The target was 7,8-dihydroneopterin aldolase, a bacterial enzyme of folate synthesis.

Target sequence: MKGTIGLRRLRIDCIVGIHPHEREAVQPLFVDVELDRDFGPAADSESVVDTVDYSEVAAVLSQLAQERRYQLIETFAEEGAALLLERFQGVRAVRMTIAKPQAVPEADAAFVRVERERAT

Starting minibinder: NNNYDVISEIFLIRLAKGNPERLKEIFKVYREAEENKASVKELAEKLKEKGLVTLEEVKEAIEEMKKDGIPEERHPFAKELYESLQ

Computed backbone of the complex, before any changes:
């Protein structure tokens, strides 16, 4: 059985952006992330050890954004998706949307969406 | 700081330059080093021994991350890896 596990609207307060004021103070990003996998062993065993731990997904993405201090949300999305594939070997694909509410005052948020599949 | 953090992992992903077999082998060495609490020098020696990275590739990846806006002080792993391969 194939399935998707994910997070909706994960809030990360981080340094992000290219403007000088953005380099000096945190702002919120909101992340939607979906991880595609088969639910075989984890679903059958009901063991947390055999599944994707979405608390670990949240921690990885938060640490990445906070330590990398990205200039572009595109770069965060690309690197975050790649890292999740390496951390969670049972995952076939990652989809990420990064929303930056403060980027364009006239919009609720600017956003980027990426998808990354495991090669071969 | 932990030498086995998310920034070190992003750096290794860049070193593989999209080659899935190289990435798999680099991360195999990296995870074994992390489990054994190896130094970055020990990790560098293993990667070099297996022909998985070169000094020039590490130097190039450091410059690429600088162009992406990562301050040099935020990736001590990459600097130590470079020094260990010299």
């Amino acid at each position: 059985m194939k399935g998707t596990i994910g997070l909706r609207r994960l809030r990360i307060d981080c340094i992000v952006g290219i403007h000088p004021h953005e380099r000096e103070a945190v702002q919120p990003l909101f992340v939607d992330v979906e991880l595609d996998r088969d639910f075989g062993p984890a679903a059958d065993s009901e063991s947390v050890v055999d599944t994707v731990d979405y608390s670990e997904v949240a921690a990885v993405l938060s640490q990445l954004a906070q330590e990398r201090r990205y200039q572009l949300i595109e770069t965060f999305a690309e690197e975050g998706a790649a890292l999740l594939l390496e951390r969670f070997q049972g995952v076939r694909a990652v989809r990420m949307t990064i929303a930056k509410p403060q980027a364009v005052p006239e919009a609720d948020a600017a956003f980027v969406r990426v998808e990354r599949e495991r090669a071969t | 700081n932990n030498n086995y953090d998310v920034i070190s992992e992003i750096f290794l992903i860049r070193l593989a330059k999209g080659n899935p077999e190289r990435l798999k082998e680099i991360f195999k060495v990296y995870r074994e080093a992390e489990e054994n609490k190896a130094s970055v020098k020990e990790l560098a020696e293993k990667l070099k021994e297996k022909g998985l990275v070169t000094l020039e590739e590490v130097k190039e990846a450091i410059e690429e991350m600088k162009k992406d806006g990562i301050p040099e002080e935020r990736h001590p792993f990459a600097k130590e890896l470079y020094e260990s391969l010299q």

The site lay mainly on two target helices, where hydrophobic Leu64, Ala82 and Leu83 were bordered by charged Glu67, Arg68, Glu79, Glu86 and Arg87. The binder's first helix covered this patch with Val6, Ile7, Ile10 and Ile13, while its Glu9 and Arg14 formed salt bridges to target Arg87 and Glu79. All structures and binding outcomes here were computed, not measured. Each design was made from the best so far, called the template.

## Design 1

With E9F/D68Q introduced, predicted affinity held steady. Binder position 9 lost its salt bridge to target Arg87 and its contact with Leu83. In helix 4, Gln68 removed a negative charge near target Glu79 and made a backbone hydrogen bond with target Arg69. The binder also shifted, so gains and losses may have cancelled. Neither swap was kept.

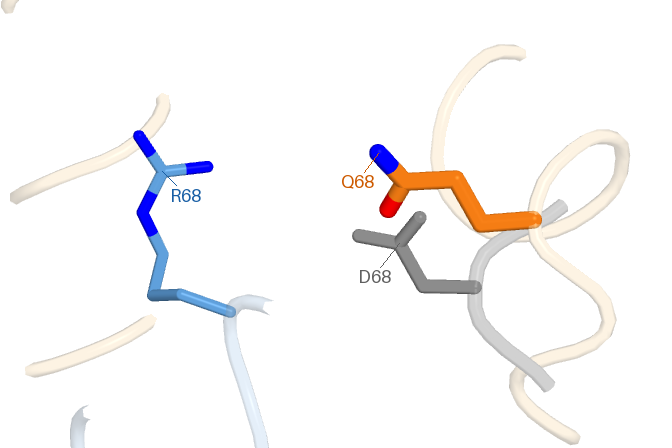
D68Q near target Arg68, with the old binder laid onto the new pose, the old side chain gray, the new one orange and target residues blue. Only one of the repeated predictions is pictured each time, with dashes for its possible hydrogen bonds; the text goes by what most predictions agree on, which may be fewer bonds.

## Design 2

For the binder carrying V6I/D68N/R74D/H75M, modelled association was favored over the template. The larger Ile6 added a contact with target Glu67, and Asn68 removed the like charge near target Glu79. In the binder's loop, Asp74 replaced a likely repulsion from target Arg69 with a salt bridge, while Met75 made no lasting contact. Better charge matching plausibly helped, though no swap was isolated. This became the template.

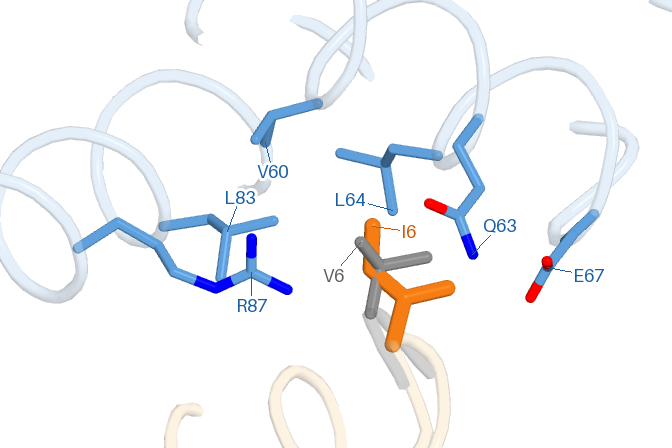
V6I among target Gln63, Leu64, Glu67 and Leu83.

## Design 3

The binder with E9G/I13L/N68I/G69A was a far weaker predicted hit than the template and was dropped. It could not be placed reliably on the target. Glycine removed the side chain that had paired with target Arg87 and may have loosened helix 1, but the other swaps could also have contributed.

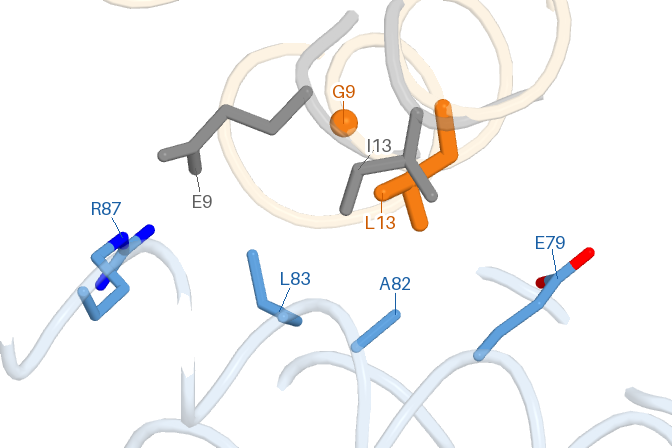
I13L and E9G, laid onto the earlier pose, near target Ala82, Leu83 and Arg87.

## Design 4

After I13V/S84A, the binder was expected to bind far less readily, and the template stayed. Binder Ile13 had rested against target Ala82 and Leu83, whereas Ser84 in helix 5 had no regular partner. The shorter valine may have covered the patch less well, but there was no dependable complex to check.

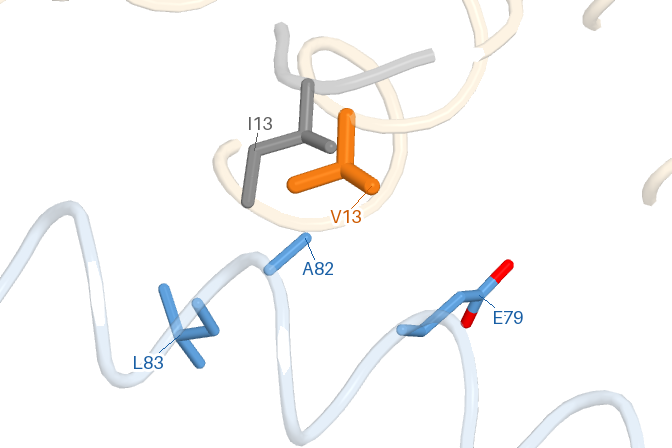
I13V beside target Glu79, Ala82 and Leu83.

## Design 5

The computed verdict on I10G/R31Y was greatly reduced binding. Binder Ile10 had sat among target Leu64, Glu79 and Leu83, while Arg31 in helix 2 had only grazed target Glu86 and Arg87. Glycine presumably hollowed out the interface, although the binder's placement was uncertain. Both swaps were discarded.

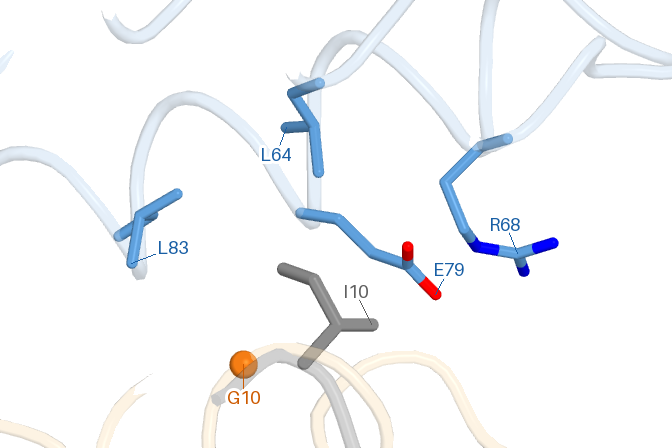
I10G facing target Leu64, Glu79 and Leu83.

## Design 6

With I6V/I10L/F27Y/R31K introduced, predicted affinity fell sharply, and nothing was kept. No trustworthy bound arrangement emerged. The swaps were chemically mild, but they reshaped two helix 1 side chains facing target Leu64 and Leu83 and altered the ring against target Glu86. This suggested that shape mattered as well as hydrophobicity.

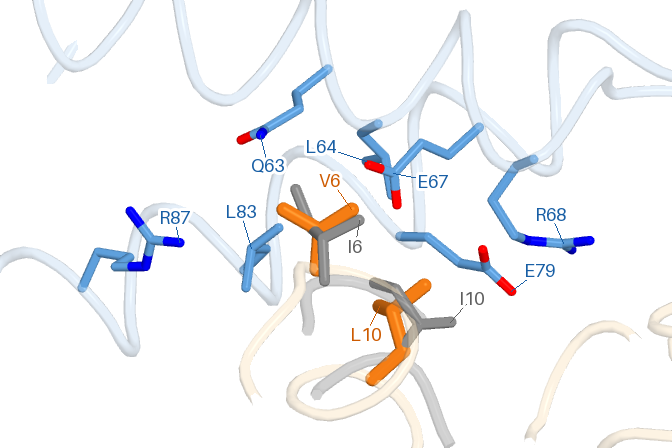
I6V and I10L near target Gln63, Leu64, Glu79 and Leu83.

## Design 7

For the binder carrying I13V/K66I, modelled association was disfavored, so the template stood. Binder Val13 still reached target Ala82 but no longer Leu83, and position 66 in helix 4 had no persistent contact before or after. The lost hydrophobic contact was the likelier cause.

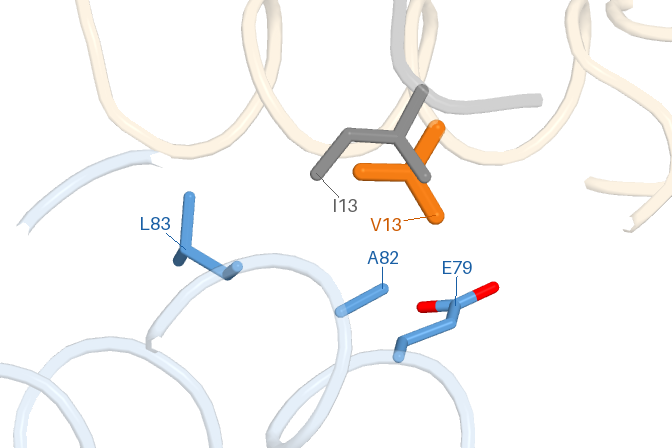
I13V with target Glu79, Ala82 and Leu83.

## Design 8

The binder with I6K/I7L/I10M/N68D was a much weaker predicted hit and was set aside. Its position on the target was unresolved. Lys6 put a charge where isoleucine had met target Leu64 and Leu83, and Asp68 restored the acid once close to target Glu79. Either could have hurt, as could reshaping binder positions 7 and 10.

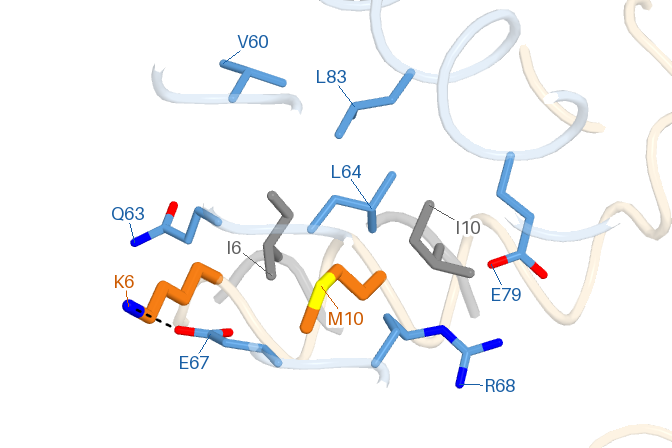
I6K and I10M near target Leu64, Glu67, Glu79 and Leu83.

## Design 9

Given E9Q/I10Y/I13Y/D74N, the binder was expected to bind far less readily, and the template remained. The swaps neutralized the acids paired with target Arg87 and Arg69 and put two bulky rings where isoleucines had met target Leu83. Lost attraction and crowding were both plausible, but no reliable complex distinguished them.

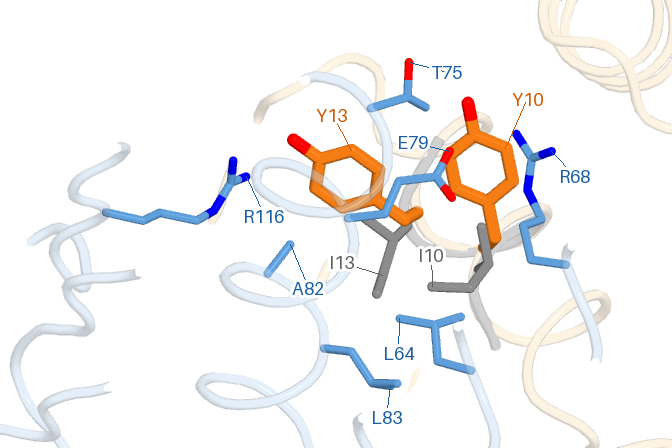
I10Y and I13Y, laid onto the earlier pose, near target Leu64, Glu79, Ala82 and Leu83.

## Design 10

The computed verdict on I26L was improved binding. Neither residue at this helix 2 position consistently touched the target, so contacts did not explain the gain. Leucine may have suited the binder's own fold better. This became the template.

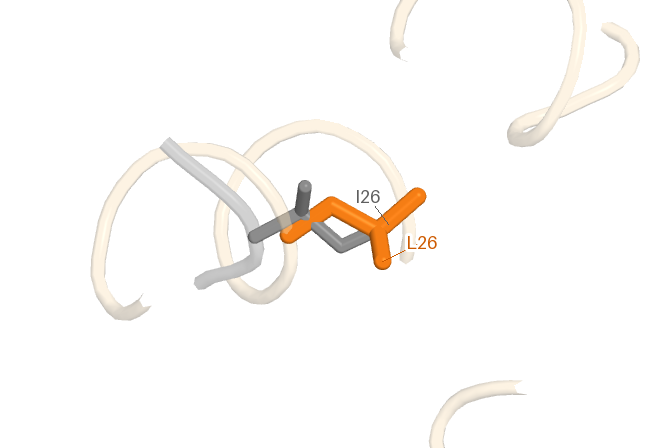
I26L, with no target residue close enough to draw.

## Design 11

With R31A/P71L introduced, predicted affinity dropped steeply, and neither swap was retained. Ala31 removed a like charge near target Arg87, but Leu71 lost proline's light touch on target Arg69, and binder Asp74 lost its salt bridge to that arginine. Proline may have held the loop in position for this pairing.

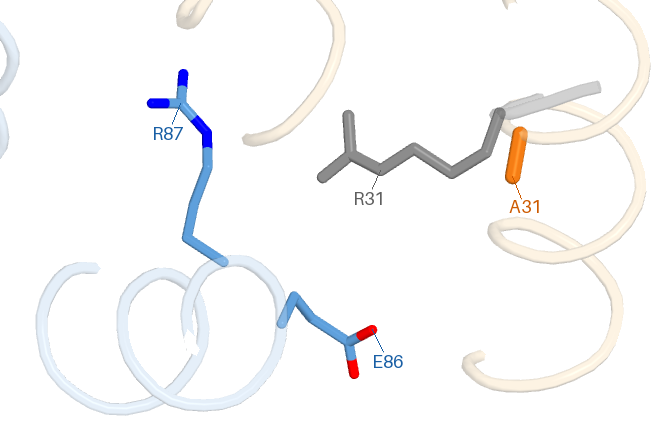
R31A near target Glu86 and Arg87.

## Design 12

For the binder carrying I6V/E9S/I10V/I70Y, modelled association was strongly disfavored. Val6 lost target Val60, Glu67 and Leu83, Ser9 lost the bridge to target Arg87, and Val10 only brushed its former partners. In the loop, Tyr70 added target Glu67, apparently too little to offset the smaller helix 1 side chains. The template was unchanged.

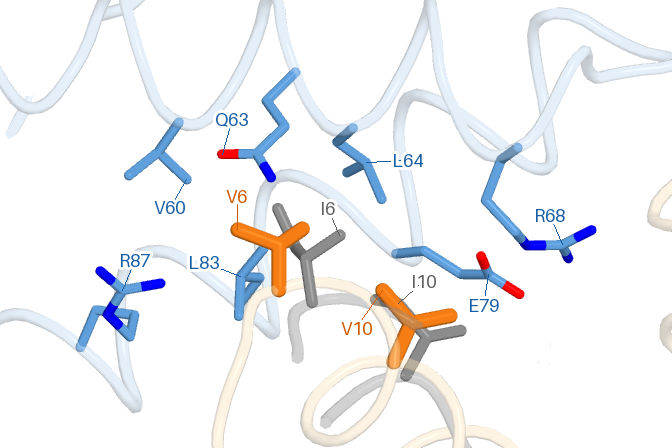
I6V and I10V facing target Val60, Leu64, Glu79 and Leu83.

## Design 13

The binder with D5T/I7A/M75I/Y82L was a far weaker predicted hit and went no further. Of the replaced residues, only Ile7 had steadily touched the target, at Glu67 and Arg68. Its truncation was a reasonable suspect, though the complex was too uncertain to exclude effects on the binder's fold.

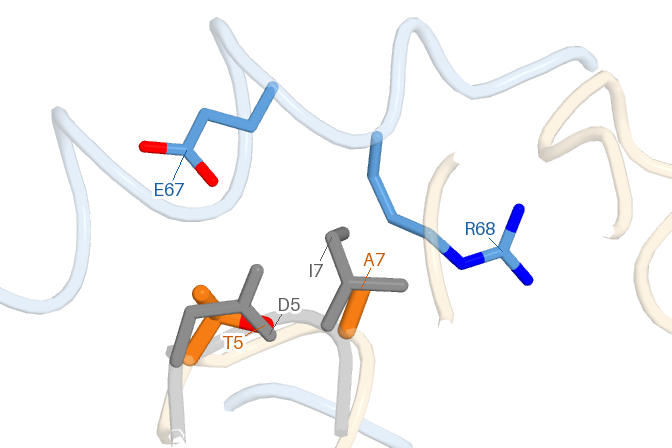
I7A and D5T, laid onto the earlier pose, near target Glu67 and Arg68.

## Design 14

After E45L/I70V, the binder was expected to bind more readily. Val70 lay against target Arg68 just as isoleucine had, and position 45 in helix 3 stayed out of the interface. The contacts left the gain unexplained. Both swaps entered the template.

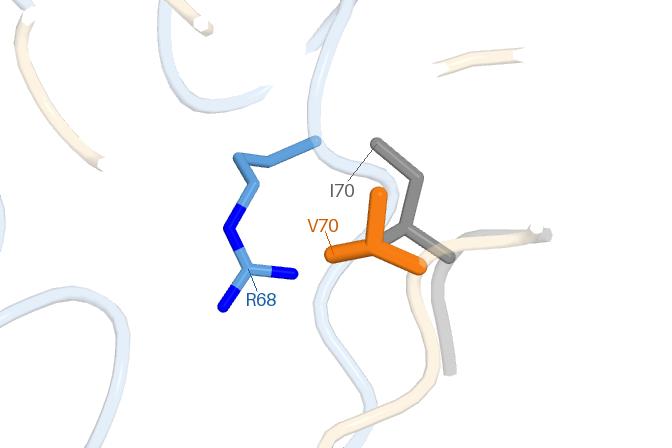
I70V beside target Arg68.

## Design 15

The computed verdict on G69Q was reduced binding. Glutamine made fuller contact with target Gln71, but binder Ile7 lost target Glu67. Glycine may have allowed a loop shape that seated the binder better, and it was retained.

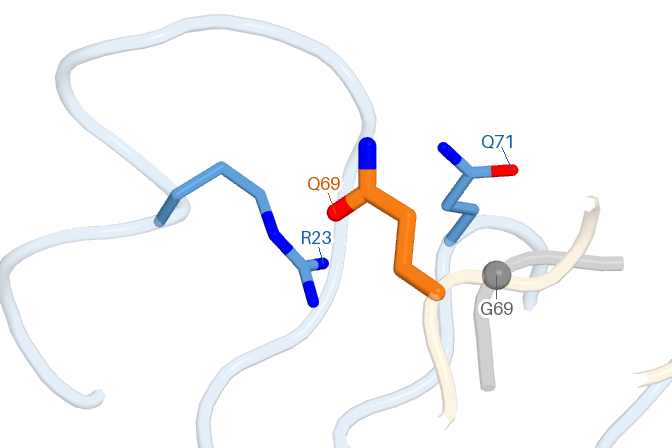
G69Q near target Arg23 and Gln71.

## Design 16

With I13V introduced alone, predicted affinity fell. Valine again kept target Ala82 and lost Leu83, and binder Glu9 no longer lay snugly against target Arg87. Removing one carbon here was thus enough to hurt the prediction, probably through shorter reach. The template kept Ile13.

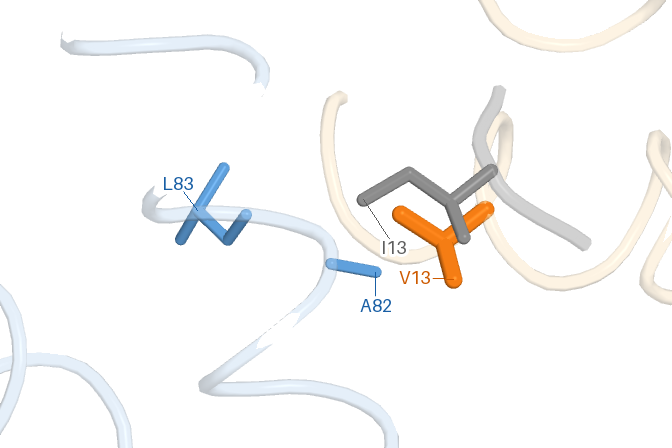
I13V facing target Ala82 and Leu83.

## Final design and lessons

Design 14 was the best overall, with far better predicted binding than the start and a confidently modelled interface. It carried V6I/I26L/E45L/D68N/I70V/R74D/H75M.

Final sequence: NNNYDIISEIFLIRLAKGNPERLKELFKVYREAEENKASVKELALKLKEKGLVTLEEVKEAIEEMKKNGVPEEDMPFAKELYESLQ

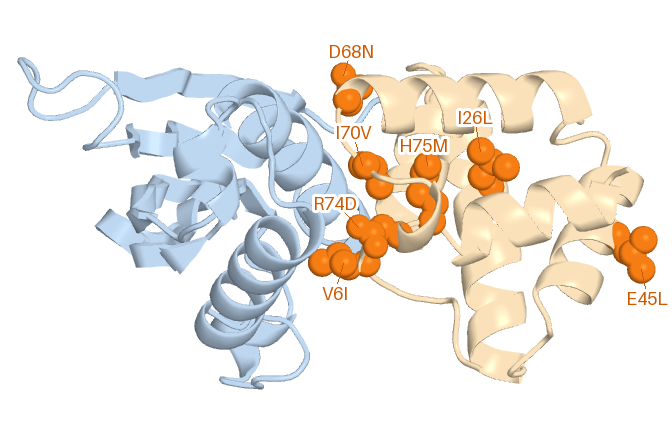
The final complex, with the target pale blue, the binder pale orange and side chains that differ from the start as orange spheres.

The predictions favored isoleucines at binder positions 6, 7, 10 and 13, covering target Leu64, Ala82, Leu83 and their neighbours. Around these, binder Glu9 and Arg14 paired with target Arg87 and Glu79, Leu23 and Phe27 met target Glu86, and Val70 met target Arg68. Leu26 was favored away from the interface. Neutral Asn68 and acidic Asp74 were favored as part of a group, although Asp74's salt bridge was not among the final contacts.

The predictions argued against shortening Ile13 or replacing Gly69 with glutamine. Less directly, through combined swaps, they argued against putting small, aromatic or charged residues in place of the helix 1 isoleucines, and against replacing the loop's Pro71.